# Engineering a nanobody against a DUF5069 protein from Dyadobacter

The surface covered by this nanobody (VHH) is a patch of helices and loops on a DUF5069 domain-containing protein from Dyadobacter, where hydrophobic side chains lie among acidic and other polar groups. All structures and outcomes described here were computed from models of the interface, not measured.

Target sequence, which may be one domain of the protein: MTHYTCPRFSIGLDFYEIMALSQADLSQVLARSSREEIIDWLQWNDPNGVYSDEQSRKEFGEVLSKAAGAEIILRVIKDV

Starting nanobody: QVQLVESGGGLVQAGGSLRLSCAASGSTFSFYTLGWYRQAPGKQREVVATSETPSVTRYADSVKGRFTISRDNDKNTVDLQMNNLKPEDTADYYCRAGTLLGGGGGDDYWGQGTQVTVSS

The predicted pose of the binder on its target:
């Protein structure tokens, strides 16, 4: 069975490619990315977590900010 | 793979406090989104608190101001301090570690659960 195409950021990098970036390059990519792209990455990488706006409003009463989402990505990929 | 073991549950009177602890073995917590979930009889499992990073933490509205999640990367633990407990907090409490390096196929680890009973 053919697997689905890996999602991409609008800057042209797929969701796996950002994992290989240096911390400095990853920070620049995340700064250029939308909040929605950051949330999409988080939900793709951790499908049982609470990241979507619908789930976040339901479970925590507010949506995940871009800054918080970017911090999570940086922490996970670069252990910062 | 990671194994999670919860501890600290028990019977407590309303207004009391408990501290739950979740210890990991097999891998460090630094690669995981950590959380505490609970399930009362006849209800759906619900999120209580998450620690996606040491500084990014989120709480269910029903526990804000009463519960505090904290992670200790040196001890490889995530704790839930529960204060001013209410009978409504009675549930099985579960620790979760979600892998963020699995690329859409990542592992989702759960502990065995620890029972918290809050009596009137």
């Amino acid at each position: 069975m053919t697997h689905y195409t890996c999602p991409r950021f609008s800057i042209g990098l797929d969701f796996y490619e950002i994992m290989a970036l240096s911390q400095a390059d990853l920070s620049q990519v995340l700064a250029r990315s939308s909040r929605e792209e950051i949330i999409d990455w988080l939900q793709w990488n951790d499908p049982n977590g609470v990241y979507s706006d619908e789930q976040s409003r339901k479970e925590f009463g507010e949506v995940l900010s871009k800054a918080a989402g970017a911090e999570i990505i940086l922490r996970v990929i670069k252990d910062v | 793979q990671v194994q999670l073991v919860e501890s600290g549950g028990g019977l407590v009177q309303a207004g009391g406090s408990l501290r739950l602890s979740c210890a990991a073995s097999g891998s460090t917590f630094s690669f995981y989104t950590l959380g505490w979930y609970r399930q009362a009889p006849g209800k759906q499992r619900e999120v209580v608190a998450t620690s996606e990073t040491p500084s990014v933490t989120r709480y269910a509205d029903s526990v804000k101001g009463r519960f505090t999640i904290s992670r200790d990367n040196d001890k490889n633990t995530v704790d839930l301090q529960m204060n001013n407990l209410k009978p409504e907090d009675t549930a099985d409490y579960y620790c979760r570690a979600g892998t963020l390096l699995g690329g859409g196929g990542g592992d989702d680890y759960w502990g065995q659960g620890t029972q918290v009973t809050v009596s009137s």

Residues are numbered sequentially along each chain, not by an antibody convention. In the starting model, the nanobody's CDR2 lay against target F60, L64 and the helix bearing A68, E71, I72 and R75. CDR1 reached target Y51 and D79, while CDR3 met N45, D46, N48 and V76. Each round made one mutation in the parent, the best design up to that point, and was judged against it.

## Round 1: R58I

R58I, in CDR2, was computed to be strongly unfavorable and was discarded. The arginine had hydrogen-bonded to target S56 and the backbone of V50 while resting against F60 and L64. The variant could not be placed reliably on the target. Isoleucine is shorter and has no side-chain hydrogen-bond donor, so it probably could not replace this combination of reach and polarity.

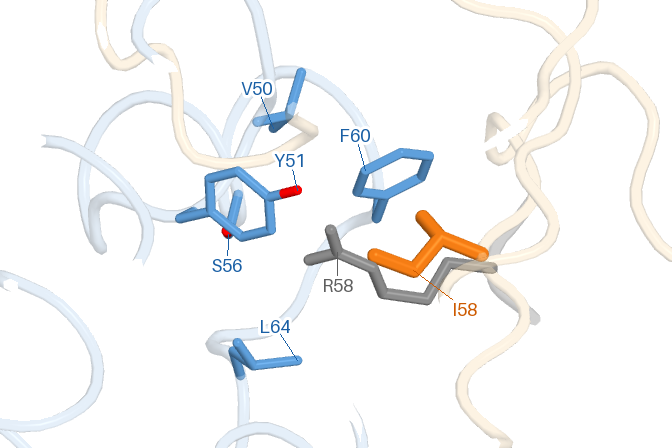
R58I overlaid on the parent's pose near target V50, S56, F60 and L64, with the old side chain in gray, the new one in orange and target residues in blue. Dashes in these pictures mark polar contacts in a single prediction; a bond that most other predictions lack is treated as absent in the text.

## Round 2: T53R

The CDR2 mutation T53R was also computed to be highly unfavorable, leaving the parent unchanged. Threonine had hydrogen-bonded to target E71 and nestled against E71, I72 and R75. No trustworthy binding mode emerged with arginine. Although it could in principle pair with E71, it may have been too bulky for the site or repelled by R75.

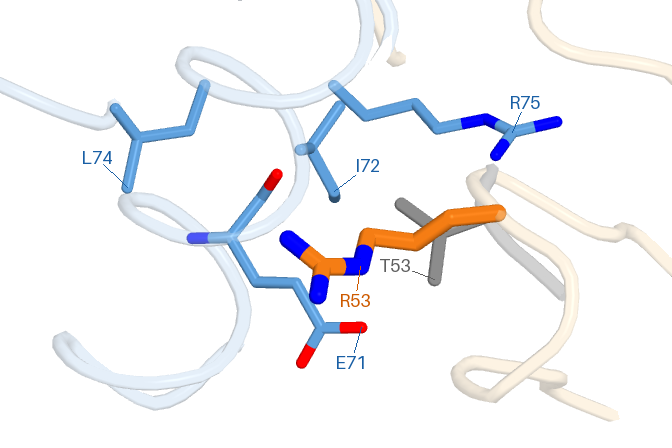
T53R overlaid on the parent's pose beside target E71, I72 and R75.

## Round 3: L101V

L101V, in CDR3, was computed to be neutral and was not kept. Leucine had leaned on target V76, whereas valine instead made a hydrogen bond to target N45 through its backbone. The bond from nanobody S30 to target D79 also disappeared. The gain and losses may have roughly balanced.

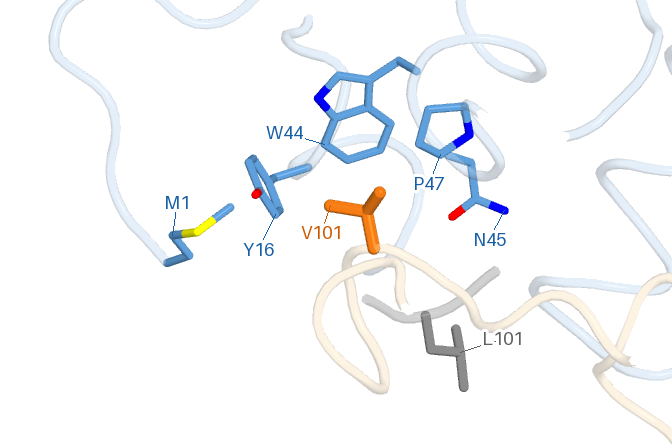
L101V near target W44, N45 and P47, with the parent overlaid on the variant's pose.

## Round 4: F31K

F31K, in CDR1, was computed to be favorable, and this variant became the parent. Phenylalanine had lain against target D79, an aromatic ring being a poor partner for a carboxylate. Lysine only grazed target V76, and nanobody S30 lost its hydrogen bond to D79. These contacts alone did not explain the gain, but a positive charge plausibly suited the acidic neighborhood better.

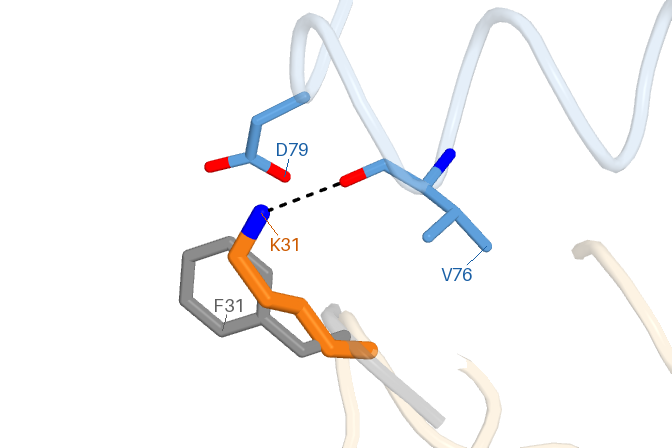
F31K with target V76 and D79.

## Round 5: S55T

The computed effect of S55T, in CDR2, was neutral, so serine stayed. Both residues hydrogen-bonded to target E71. Threonine preserved the hydroxyl group, and its extra methyl apparently added nothing useful.

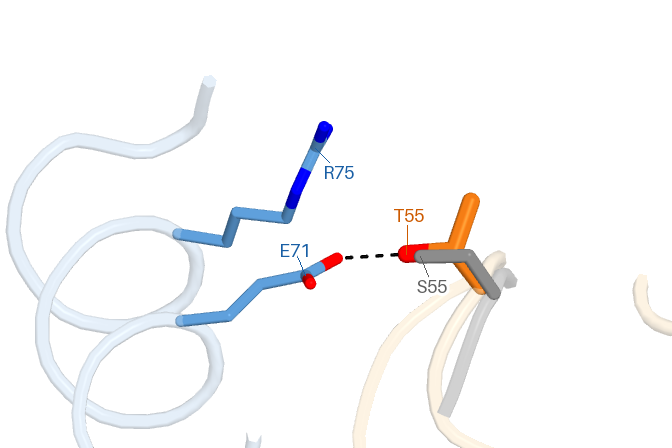
S55T with target E71 and R75.

## Round 6: R58V

R58V was computed to be very unfavorable and was rejected. With valine in place of the CDR2 arginine, the modelling found no dependable arrangement for the complex. Like isoleucine, valine is a compact, branched hydrocarbon, presumably unable both to cover target F60 and L64 and to bond with V50 and S56.

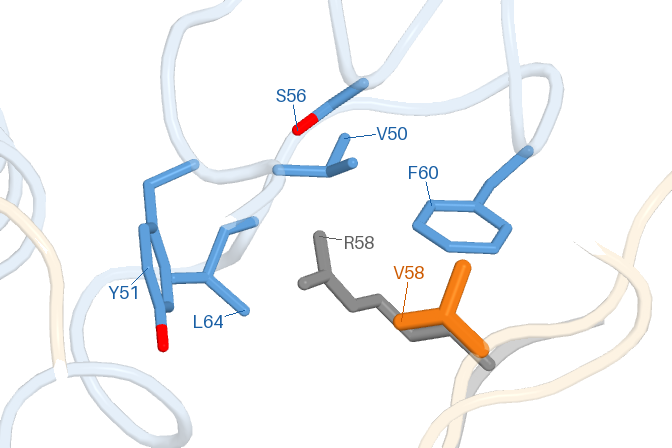
R58V overlaid on the parent's pose among target V50, S56, F60 and L64.

## Round 7: R96L

In CDR3, R96L was computed to be neutral and was not adopted. Arginine had formed a salt bridge with target D46 and touched N48, while leucine made no lasting contact. Nanobody D108 also lost its hydrogen bond and packing with N48. These polar interactions therefore seemed to contribute little overall, perhaps because water can satisfy such groups equally well.

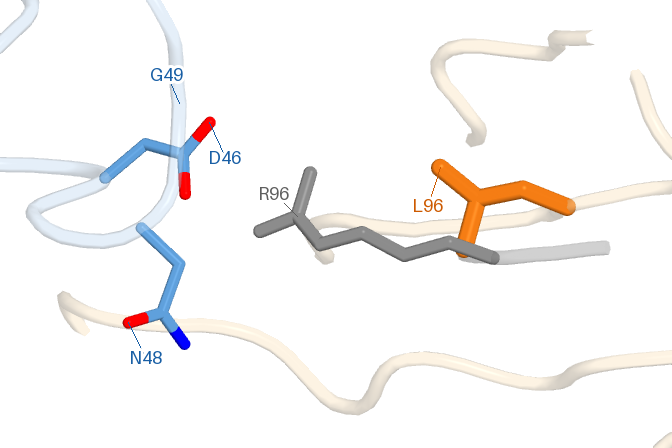
R96L with target D46, N48 and G49.

## Round 8: G106R

G106R, also in CDR3, was computed to be neither favorable nor unfavorable, and the parent stood. Glycine had made no persistent contact with the target. Arginine reached target P47, but nanobody L101 came away from target V76, so one contact may simply have been traded for another.

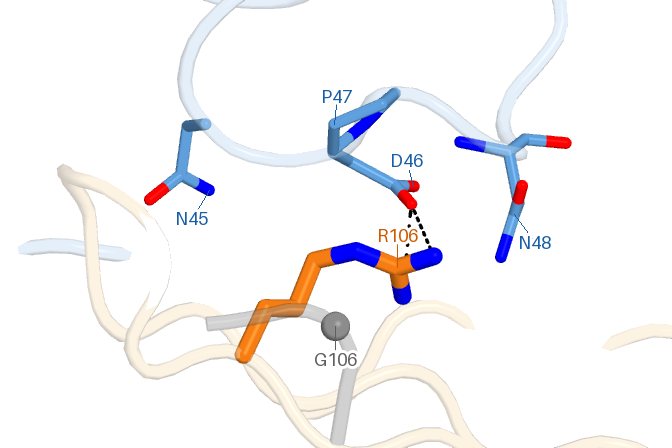
G106R near target D46, P47 and N48, with the parent overlaid on the variant's pose.

## Round 9: G106T

G106T was likewise computed to be neutral and was set aside. Neither glycine nor threonine engaged the target consistently. Nanobody S30 regained its hydrogen bond to target D79, while L101 again left target V76. Position 106 appeared tolerant, accepting both a long charged residue and a short polar one without benefit.

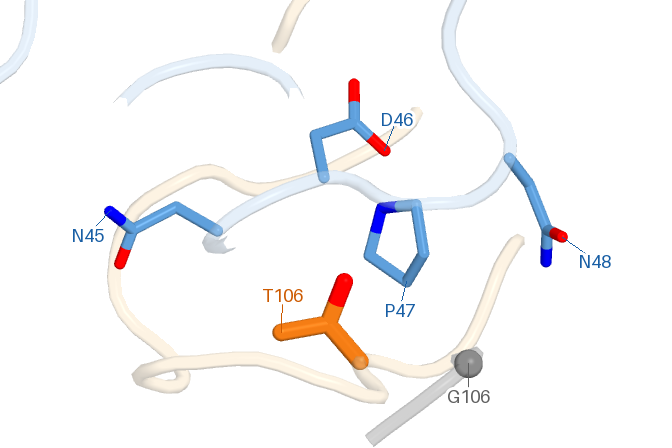
G106T near target N45, D46, P47 and N48.

## Round 10: T33S

T33S, in CDR1, was computed to be favorable and was carried forward alongside F31K. In the parent, threonine only brushed target D46 and Y51, and serine did the same. The changes lay elsewhere: nanobody K31 settled against target V76, L101 reached target W41, and G102 formed a main-chain hydrogen bond with target N45. Nanobody R58 gave up its bond to target S56. Removing a methyl group may have let the neighboring loops seat more closely, an indirect benefit.

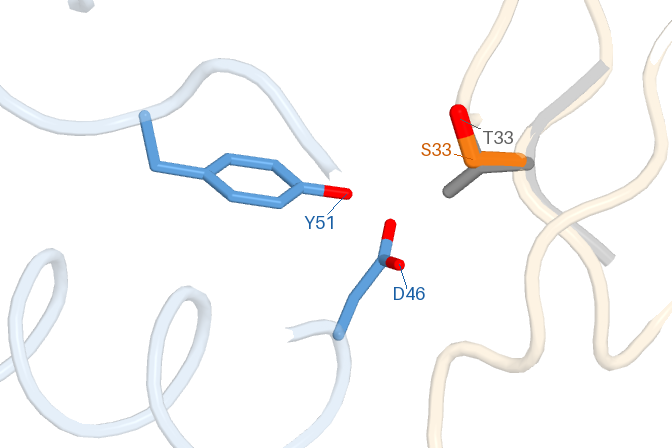
T33S with target D46 and Y51.

## Round 11: S55T

Tested in the new parent, S55T was again computed to be neutral and was not retained. The hydrogen bond to target E71 persisted, suggesting that either small hydroxyl-bearing residue could serve here.

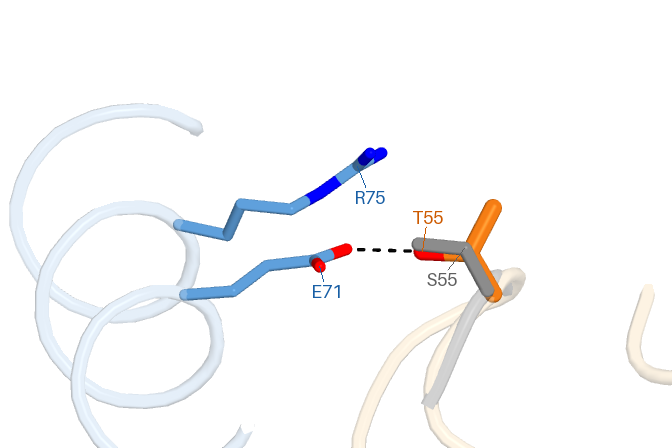
S55T in the parent carrying F31K and T33S, with target E71 and R75.

## Round 12: G98T

The CDR3 mutation G98T was computed to be unfavorable, so glycine remained. Both residues made only glancing contact with target D46. However, nanobody K31 lost its packing and hydrogen bond with target V76, and R96 lost its salt bridge to D46. CDR2 gained contacts, with T53 against target E71, P54 against R75 and R58 bonded to S56, but these did not compensate. A branched side chain may have distorted a loop that needed glycine's small size or flexibility.

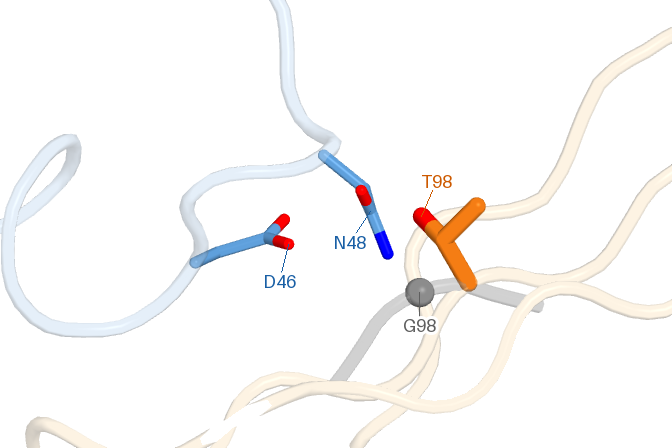
G98T with target D46 and N48.

## Round 13: V56W

V56W, in CDR2, was computed to be unfavorable and was dropped. Valine had fitted against target A68, E71 and I72. Tryptophan kept A68 and I72 and reached L64, but no longer touched E71. Nanobody T53 and S55 both lost their hydrogen bonds to E71, and K31 its packing against target V76. The large ring probably pushed CDR2 away from its polar partner on the helix.

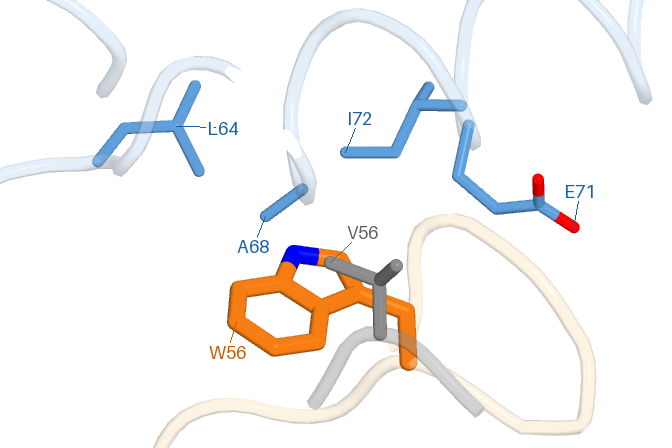
V56W with target L64, A68, E71 and I72.

## Round 14: L100V

For L100V, in CDR3, the computed outcome was neutral, and leucine was kept. It had rested on target I72 and V76, whereas the shorter valine just skimmed N45 and V76. Nanobody K31 lost its bond to the target V76 backbone, T50 left target F60, and L101 left W41. In exchange, nanobody S30 bonded to target D79, R58 bonded to S56, and T53 moved against E71. The interface seemed to absorb the smaller residue by redistributing its contacts.

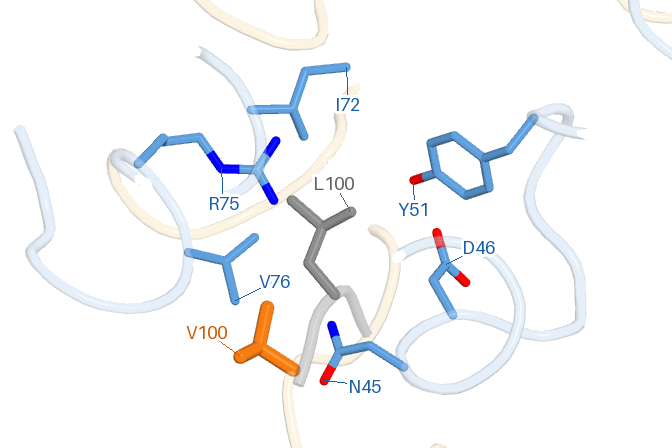
L100V with target N45, I72 and V76.

## Round 15: R58W

R58W was computed to be strongly unfavorable and was not taken forward. In this parent, the CDR2 arginine bonded to the backbone of target V50 and lay against F60 and L64. Tryptophan yielded no convincing model of the complex. Since a large aromatic residue fared as poorly as the smaller aliphatic ones, the site probably needed arginine's flexible shape and charged, hydrogen-bonding tip, not just hydrophobic bulk.

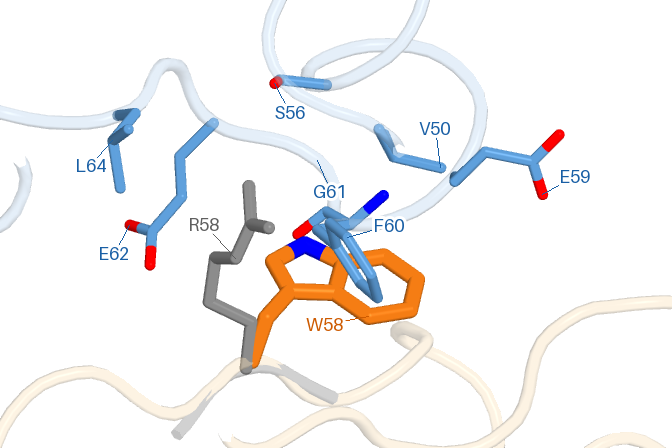
R58W overlaid on the parent's pose near target V50, F60 and L64.

## Round 16: T50W

T50W, in CDR2, was computed to be severely unfavorable, and the parent was retained. Tryptophan touched target F60, as threonine had, but nanobody K31 lost its packing and hydrogen bond with target V76, and R96 lost its salt bridge to target D46. The bulky ring may have wedged the surfaces apart, disturbing contacts in other loops.

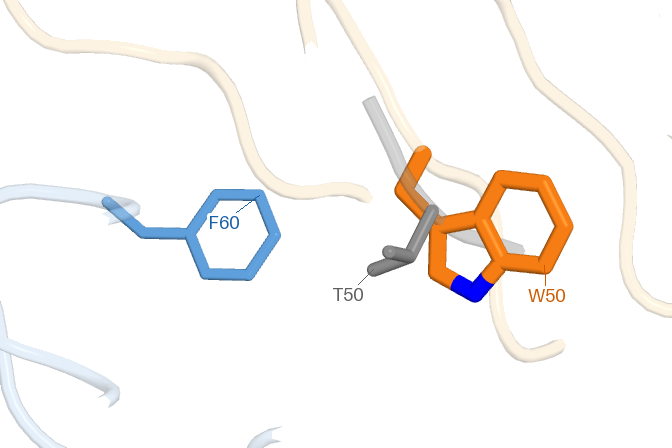
T50W with target F60.

## The best design

The best design came from round 10 and carried F31K and T33S. Together, these CDR1 mutations were computed to be strongly favorable relative to the start, and the interface was predicted with confidence.

Final nanobody: QVQLVESGGGLVQAGGSLRLSCAASGSTFSKYSLGWYRQAPGKQREVVATSETPSVTRYADSVKGRFTISRDNDKNTVDLQMNNLKPEDTADYYCRAGTLLGGGGGDDYWGQGTQVTVSS

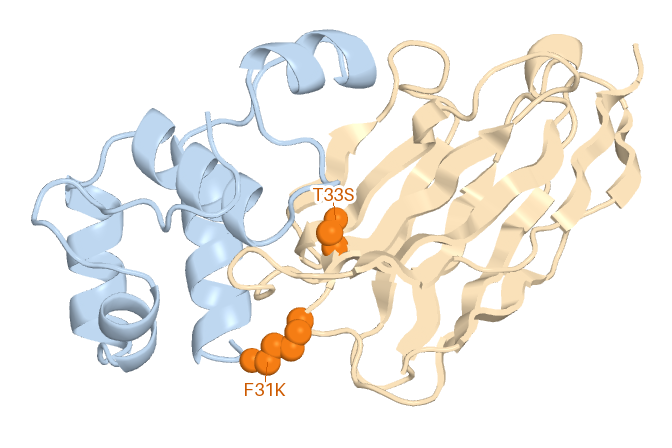
The final complex, with the target in pale blue, the nanobody in pale orange and the side chains that differ from the start as orange spheres.

## What this target wants from a binder

The predictions favored an intact, closely fitting CDR2. Nanobody position 58 needed arginine, which spanned target F60 and L64 and bonded to the V50 backbone. Small residues suited the positions around it: threonine at 50 against target F60, threonine at 53 and serine or threonine at 55 bonding to E71, and valine at 56 against A68 and I72.

In CDR1, the models preferred serine to threonine at 33 and lysine to phenylalanine at 31. In the final complex, that lysine formed a salt bridge with target D79, lay against V76 and bonded to its backbone.

In CDR3, leucines at 100 and 101 covered target M19, W41, I72 and V76, while the backbone of glycines 102 to 104 bonded to target W44 and N45. This loop was more forgiving, with neutral substitutions at 96, 100, 101 and 106, although glycine was preferred at 98.

The predictions argued against hydrophobic replacements for nanobody R58 and against added bulk at 50, 53, 56 and 98. Where those larger residues could be modelled in the complex, they touched the target but cost contacts elsewhere.